Side-chain swaps in a minibinder for UPF0336 protein G1H10_08840

Our target is UPF0336 protein G1H10_08840 from Actinomycetes, or possibly one domain of it.

Target sequence: MAIDSSAVGRVYPPQPYEVSREKVREFAEAIGDTNPVYVDVEAAKEASHDDVVAPPTFVMIPVMRGFDILMEDLGIEYARVVHVDQYFNYSRPLVVGDRLETTTTLDAIRQVAGNDLLTIRNDVHDAARAHVCTAQATLLIRPEENGDG

Starting minibinder: SDAIRIAIGPIEPGIYAVAIRASPDASEEEIDEALDELEEELEEELGDVDDARVLVTVPADQLEAAKEAIRERLPDRNLIVATDRYEDPGDN

Predicted complex (target, then binder):
Amino acid sequence: MAIDSSAVGRVYPPQPYEVSREKVREFAEAIGDTNPVYVDVEAAKEASHDDVVAPPTFVMIPVMRGFDILMEDLGIEYARVVHVDQYFNYSRPLVVGDRLETTTTLDAIRQVAGNDLLTIRNDVHDAARAHVCTAQATLLIRPEENGDG
Amino acid sequence: SDAIRIAIGPIEPGIYAVAIRASPDASEEEIDEALDELEEELEEELGDVDDARVLVTVPADQLEAAKEAIRERLPDRNLIVATDRYEDPGDN
């Protein structure tokens, strides 16, 4: 069953996220990245940041919360999802203490070999409403199994 | 000579992070062996968790090779592959 193309252009309510020092450290440890800018304020300042910064893929935490909202709206279960591409365009890194708002938009739906191919954009702004990052995902949604089962 | 480094750890309930880092000299065989190890670790960590999500962070110069290898070797896992560098969005 194909996703209704009238959903293209939907913009979901902004979701808040606060970047904490502890979560940044945990994330850096989880991915085994020992770059000192993720844990040491002086190293981050020597790299011209205001405080410890998060690794580039950390933004996926608030981004995936945006996916959850979109998936629920469209009736998509994650078992049907194949994550094809993920890109980021940063104006600046996330910094510990950032109070972010992430706005998720469904930019496009295409049909590919019986699957839906979704382009999803997440716009991340800080508390001053300055742009921090735009993320773009391409998701392939496999068709539902027989819905009467 | 440790040509491939993999680290994996939980971030939030149902969300795991993985880093894959290959030396510039890593062969296709070494990359394939590392992906076998990744699959075994994911099976141990995730088990029966159907909606677990895995964020794979790779060095920028290995992004396309990692995506291709992951699609071929782990097509049934919902892996999110992204690079470990910031990009300036330019003047767009």

Every structure and change in binding here is a computer prediction, with nothing measured at the bench.

1. We begin with L79I/V81P/D84G. On the binder's fourth strand, L79 grazes target H83 and V81 grazes target Q86, while the loop residue D84 lies near the like-charged target D33. When it comes to these swaps, predicted binding gets much worse. The new side chains make only glancing contacts, and G84 brushes target P56 and T57. Proline may disrupt the strand and glycine may loosen the loop, outweighing any relief from repulsion. We keep the starting design.

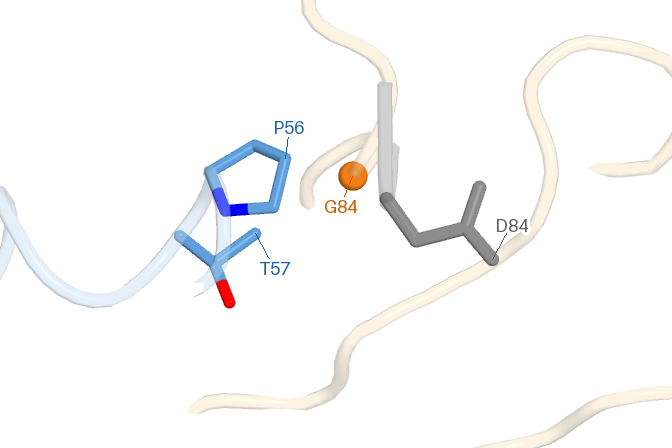
D84G is shown near target P56 and T57, with the old side chain gray, the new one orange and target residues blue. Only one of the repeated predictions is pictured each time, with dashes for its possible hydrogen bonds; the description keeps to bonds found in a majority of the models.

2. Next is E64M/K67P/I80L. On the binder's second helix, E64 grazes target Y87 and K67 forms a salt bridge with target D85. I80, on the fourth strand, nestles against target M60, M64, H83 and Q86. Grafting these swaps onto the best design so far loosens its modelled grip. Neither helix position now holds the target, and L80 retains only M64 and H83. The lost bridge, a proline in a helix and reduced packing could each contribute.

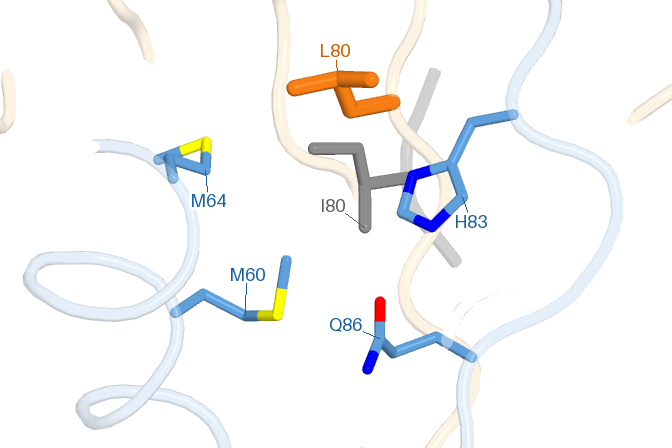
I80L is shown with target M60, M64, H83 and Q86.

3. Take mutant I11V. On the binder's first strand, I11 lies against target F27 and I61, and its backbone hydrogen-bonds to target K23. Predicted binding is preserved. Valine keeps the K23 and F27 contacts, and binder E12 takes over at I61, which may make up for the missing methyl group. With no clear gain, isoleucine stays.

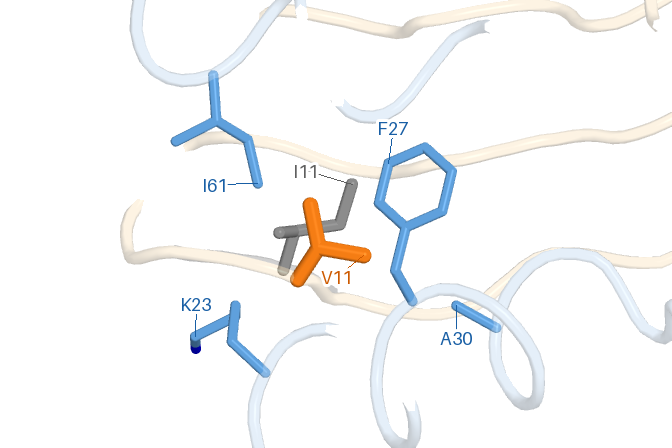
I11V is shown with target K23, F27, A30 and I61.

4. In A19I/R85H, the binder's A19 rests on target I31 from the second strand, and its loop residue R85 skims target P56. With these swaps in place, the modelled target is engaged far worse than by the best design so far. Both new residues keep the same partners, so the contacts don't explain it. Isoleucine may be too bulky beside I31, though it is not tested alone.

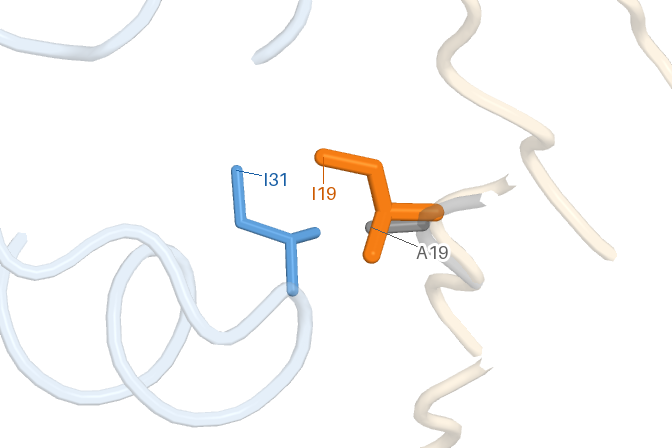
A19I is shown beside target I31.

5. I11F/I80L/E87D changes the binder's I11, against target F27 and I61, and I80, against the patch around target M60 and M64. It also shortens loop residue E87, which skirts target F88, N89 and Y90. This variant's predicted affinity decreases sharply, and no reliable bound arrangement emerges. An oversized ring at position 11 or a poorly fitting leucine at 80 is plausible, but we cannot separate the swaps.

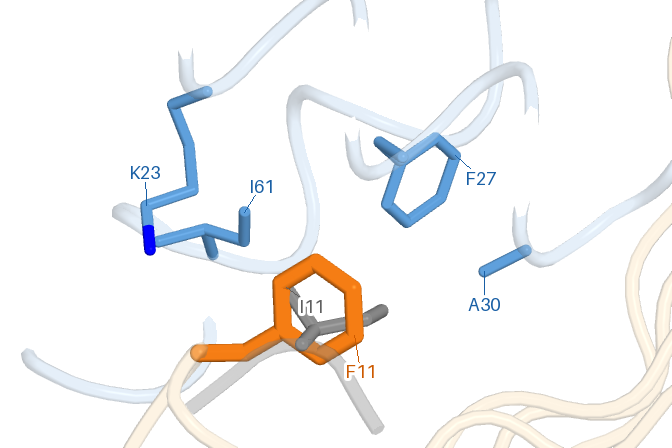
I11F is shown with target K23, F27, A30 and I61.

6. Now to I8A, on the binder's first strand, where isoleucine only brushes target A30. Here predicted binding gets much better. The backbone of A8 hydrogen-bonds to that of A30, and binder D51 comes to rest against target Y78. Alanine cannot add much surface, so the likely benefit is that removing bulk lets the main chains meet. This becomes the best design so far, and A8 is carried forward.

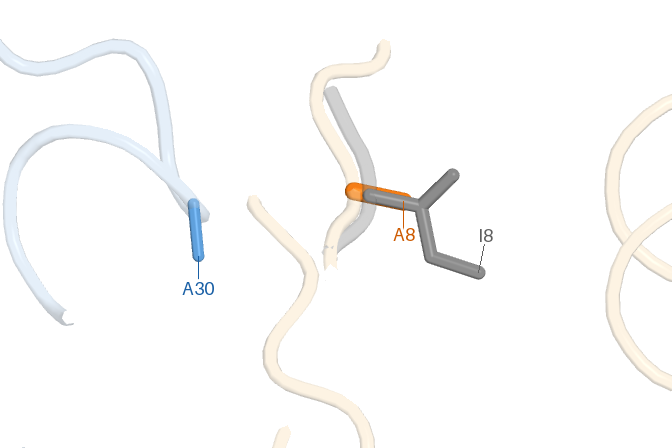
I8A is shown beside target A30.

7. L63Q/I80K puts polar side chains in place of the binder's L63, a helix residue grazing target Y87, and I80, which sits against target M60, M64, H83 and Q86. Grafting them on greatly loosens the predicted grip, leaving no trustworthy model of the complex. Burying a lysine among methionines would be costly, though losing the leucine could also unsettle the binder's fold.

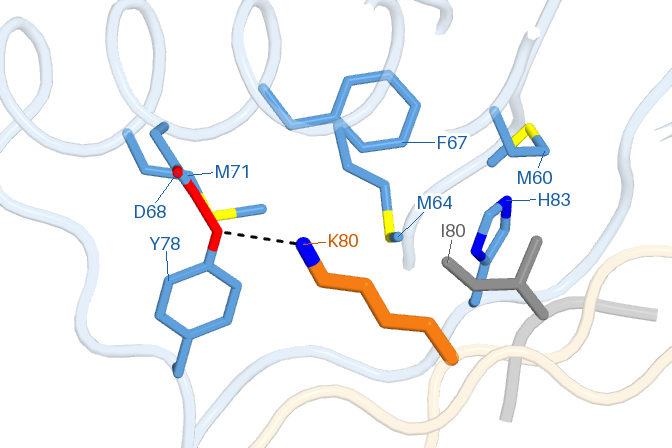
I80K is shown with target M60, M64, F67, D68, M71, Y78 and H83.

8. Mutant I15F enlarges a residue on the binder's second strand that leans on target M64. Computed binding is preserved. The ring meets target I61 instead, and binder N78 picks up contacts with target Y78, V81 and V82, while binder R53 loses its hydrogen bond to Y78. The gains and losses seem to cancel, and we keep I15.

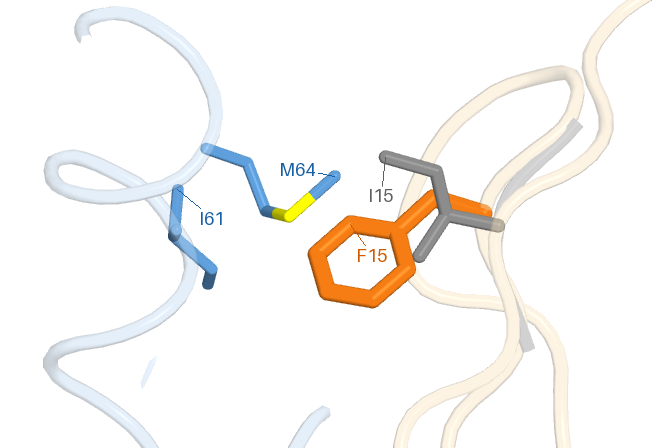
I15F is shown with target I61 and M64.

9. Consider G9L/R53F. The binder's G9 lies lightly against target A30. R53, on its third strand, rests on target M64 and Y78, hydrogen-bonds to Y78 and makes a salt bridge with target D68. With these swaps in place, the model engages the target far worse and finds no dependable placement. Phenylalanine cannot supply arginine's polar bonds, and leucine may crowd the neighboring A8 contact; either could be responsible.

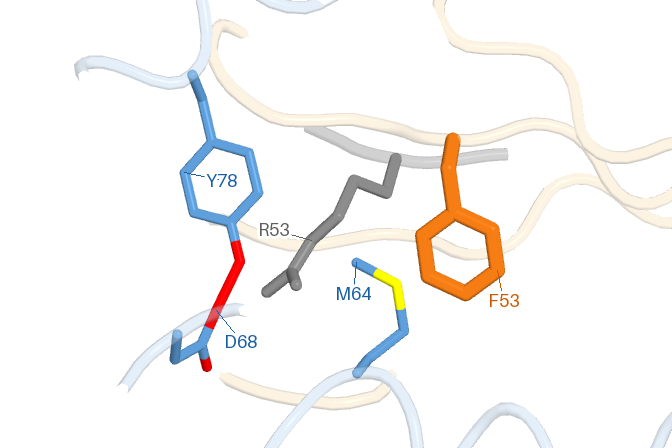
R53F is shown with target M64, D68 and Y78.

10. I11V/I70L/E87N revisits the binder's I11, against target F27 and I61, along with helix residue I70 and loop residue E87, neither now in lasting contact with the target. The variant's predicted affinity increases. V11 keeps F27, L70 makes no stable contact, and N87 lies against target N89 and hydrogen-bonds to the backbone of target Y90. Binder K67 gains a bond to the backbone of target V84, and binder D88 pairs backbones with target F88. Since I11V alone was neutral earlier, better seating of the loop is a reasonable guess, though unproven. All three swaps are carried forward.

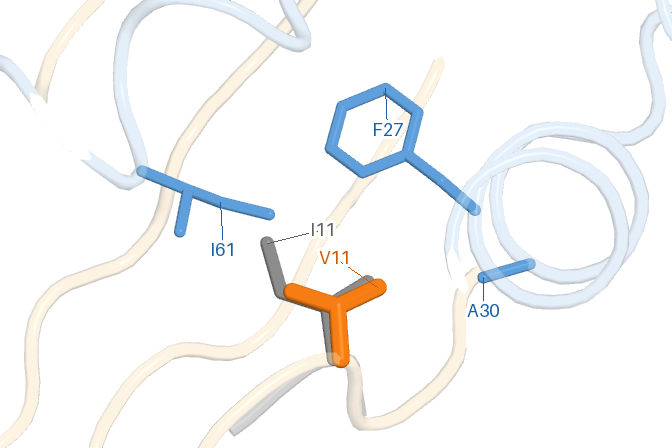
I11V is shown with target F27, A30 and I61.

11. I4V/A19G trims the binder's I4, on the first strand and without a lasting target contact, and A19, which rests on target I31. With this pair, predicted binding gets better. V4 stays clear, and G19 only skims target A30 and I31, but binder R21 now hydrogen-bonds to the I31 backbone and binder T57 presses against I31. Less bulk may allow a closer approach, consistent with the earlier A19I mutant, although neither swap is isolated. Both join the best design so far.

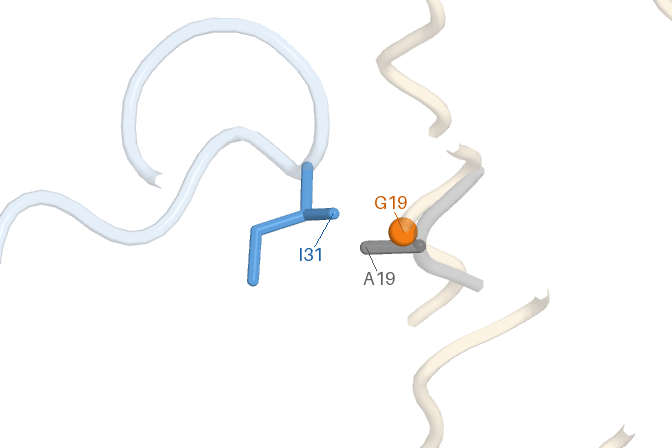
A19G is shown beside target I31.

12. I80H changes just the binder isoleucine lying against target M60, M64, H83 and Q86. Grafting it onto the best design so far greatly weakens the computed grip. Histidine keeps M64 and H83, reaches target F67 and even hydrogen-bonds to H83, but loses M60 and Q86. Given that the leucine and lysine mutants also fared poorly, this site probably wants isoleucine's shape as well as its greasiness.

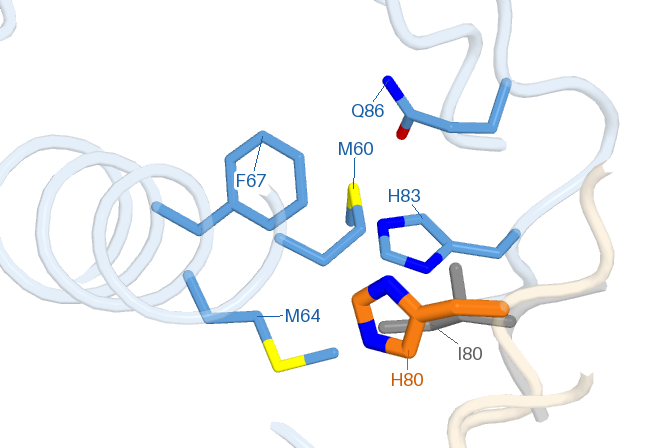
I80H is shown with target M60, M64, F67, H83 and Q86.

13. In mutant L79G/D88S, the binder's L79 grazes target H83, while its loop residue D88 lies against target Y87 and pairs backbones with target F88. Predicted binding is diminished. G79 still grazes H83, but S88 lets go, and binder R71 loses its bonds to the backbone of target H83 and V84. Glycine may slacken the fourth strand, or serine may be too small to reach Y87.

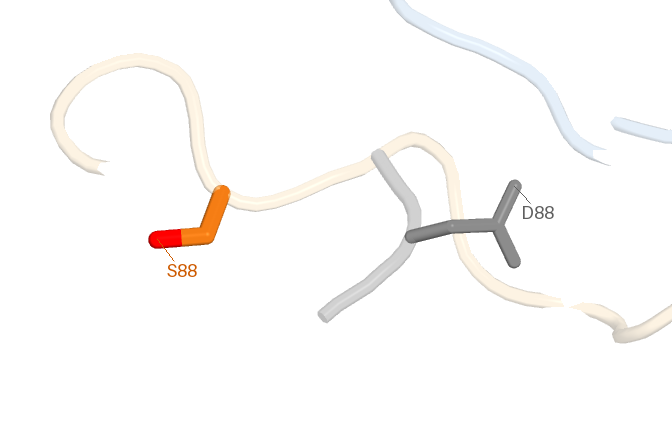
D88S is shown with the old binder overlaid on the new pose, and no target residue close enough to draw.

14. G9L/R71T/D84R alters the binder's G9, beside target A30; helix residue R71, bonded to the backbone of target H83 and V84; and D84, now skimming target P56. With these in place, the target is predicted to be engaged far worse. L9 meets target E26 and A30, and R84 forms a salt bridge with target D33. But T71 loses its hold, and the bond between binder A8 and target A30 disappears, as does the bridge between binder E12 and target K23. The new contacts apparently cannot repay those losses.

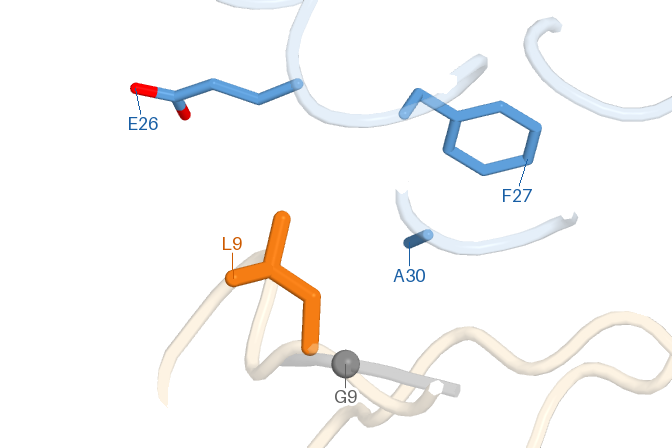
G9L is shown with target E26, F27 and A30.

15. D84V changes only the binder's loop aspartate, in slight contact with target P56. This variant's predicted affinity decreases steeply. Valine settles against target P56, F88 and Y90, yet binder Y86 loses its hydrogen bond to the backbone of target A54. Mutants with glycine or arginine here also did badly, so aspartate may help shape the loop, a job that extra hydrophobic contact would not replace.

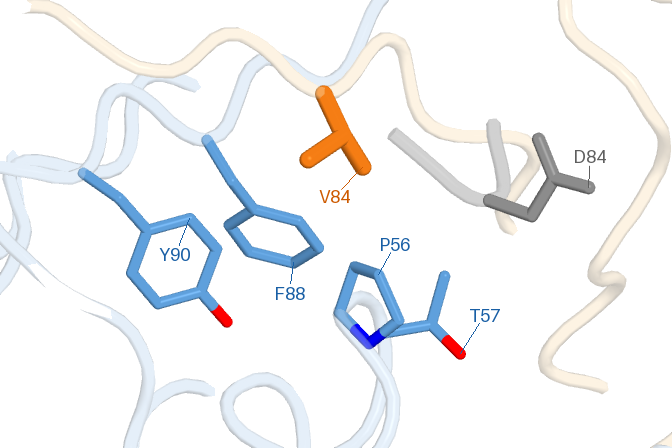
D84V is shown with target P56, T57, F88 and Y90, with the old binder overlaid on the new pose.

16. R85Y/N87V/D88I stays in that binder loop. R85 brushes target P56 and F88, N87 holds target N89 and Y90, and D88 holds target Y87 and F88. For this combination, predicted binding gets worse. Y85 merely skims P56, while V87 and I88 make no lasting contact. Valine cannot make asparagine's side-chain hydrogen bonds, and the two branched residues may bend the loop away.

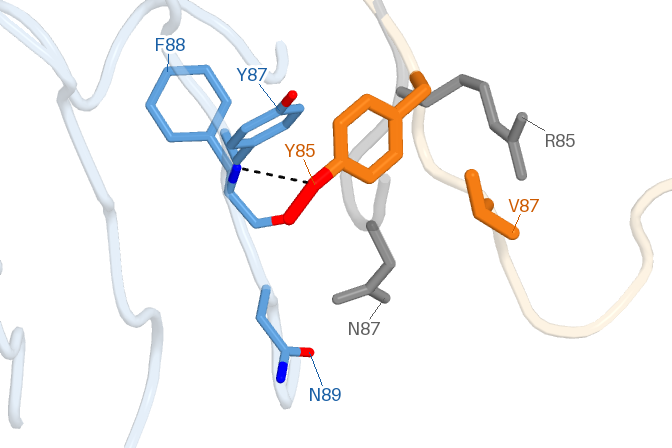
N87V and R85Y are shown with target Y87, F88 and N89, with the old binder overlaid on the new pose.

17. In E12Y/D88R, the binder's first-strand E12 forms salt bridges with target K23 and R65 and touches target I61, while D88 meets target Y87 and F88. Grafting the pair on leaves the modelled grip about unchanged. The bridges and the F88 backbone bond vanish, but Y12 keeps I61 and R88 keeps Y87. Binder V11 and I15 also reach I61, so added packing may compensate. We do not carry these forward.

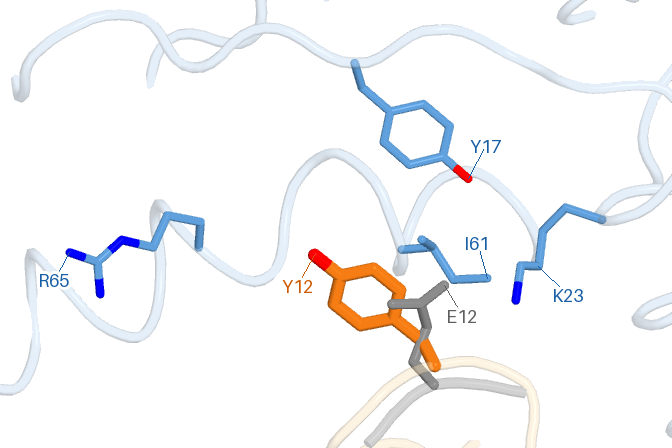
E12Y is shown with target Y17, K23, I61 and R65.

18. Mutant R85M replaces the binder arginine that brushes target P56 and F88. Predicted binding is preserved. Methionine brushes the same residues, suggesting that the charge matters little at this peripheral position. R85 stays.

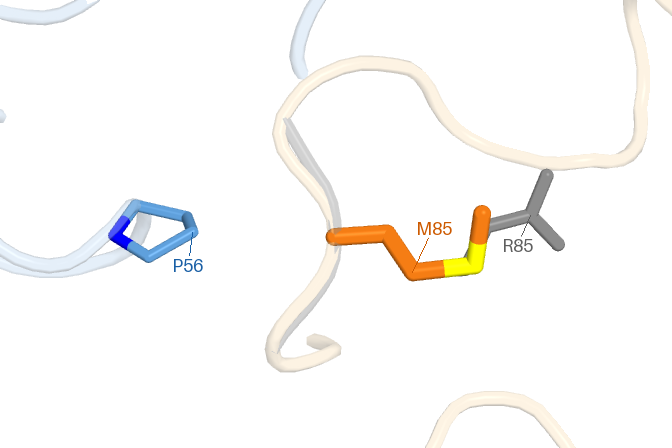
R85M is shown beside target P56.

The best design overall comes from mutant 11 and carries I4V/I8A/I11V/A19G/I70L/E87N. It is predicted to bind far better than the start, with a confidently modelled interface.

Final minibinder: SDAVRIAAGPVEPGIYAVGIRASPDASEEEIDEALDELEEELEEELGDVDDARVLVTVPADQLEAAKEALRERLPDRNLIVATDRYNDPGDN

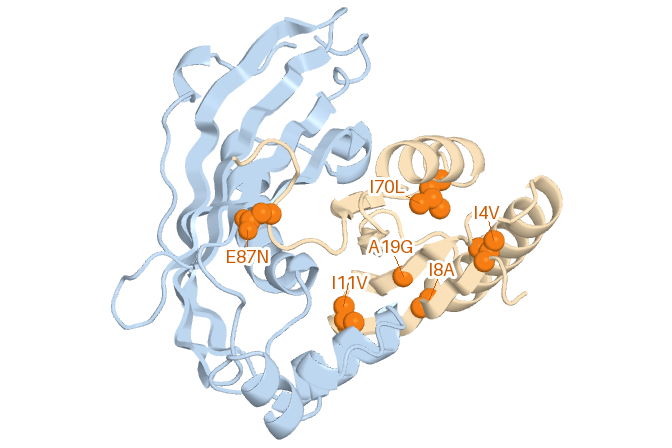
The final complex is shown with the target pale blue, the binder pale orange and side chains that differ from the start as orange spheres.

So what does this target want? Near target A30 and I31, the predictions favor small binder residues: alanine at 8 most clearly, and probably glycine at 9 and 19. Target F27, M60 and M64 call for hydrophobic partners, supplied by the binder's V11, I15, L55 and especially I80. Around these, the favored design uses R53 against target D68 and Y78, K67 against target D85, and R21 and R71 against the target's backbone, though none is tested alone. In the binder's loop, the predictions favor keeping D84, with Y86 against target P56, Y90 and P93, and N87 bonded to Y90. Binder positions 12, 15, 85 and 88 tolerate some substitutions.

The predictions argue against a polar residue at binder position 80, valine at 84 and, less certainly, bulk at 9 or 19 and proline in the contacting strand or helix. They favor a close fit over any new contact that costs an existing anchor.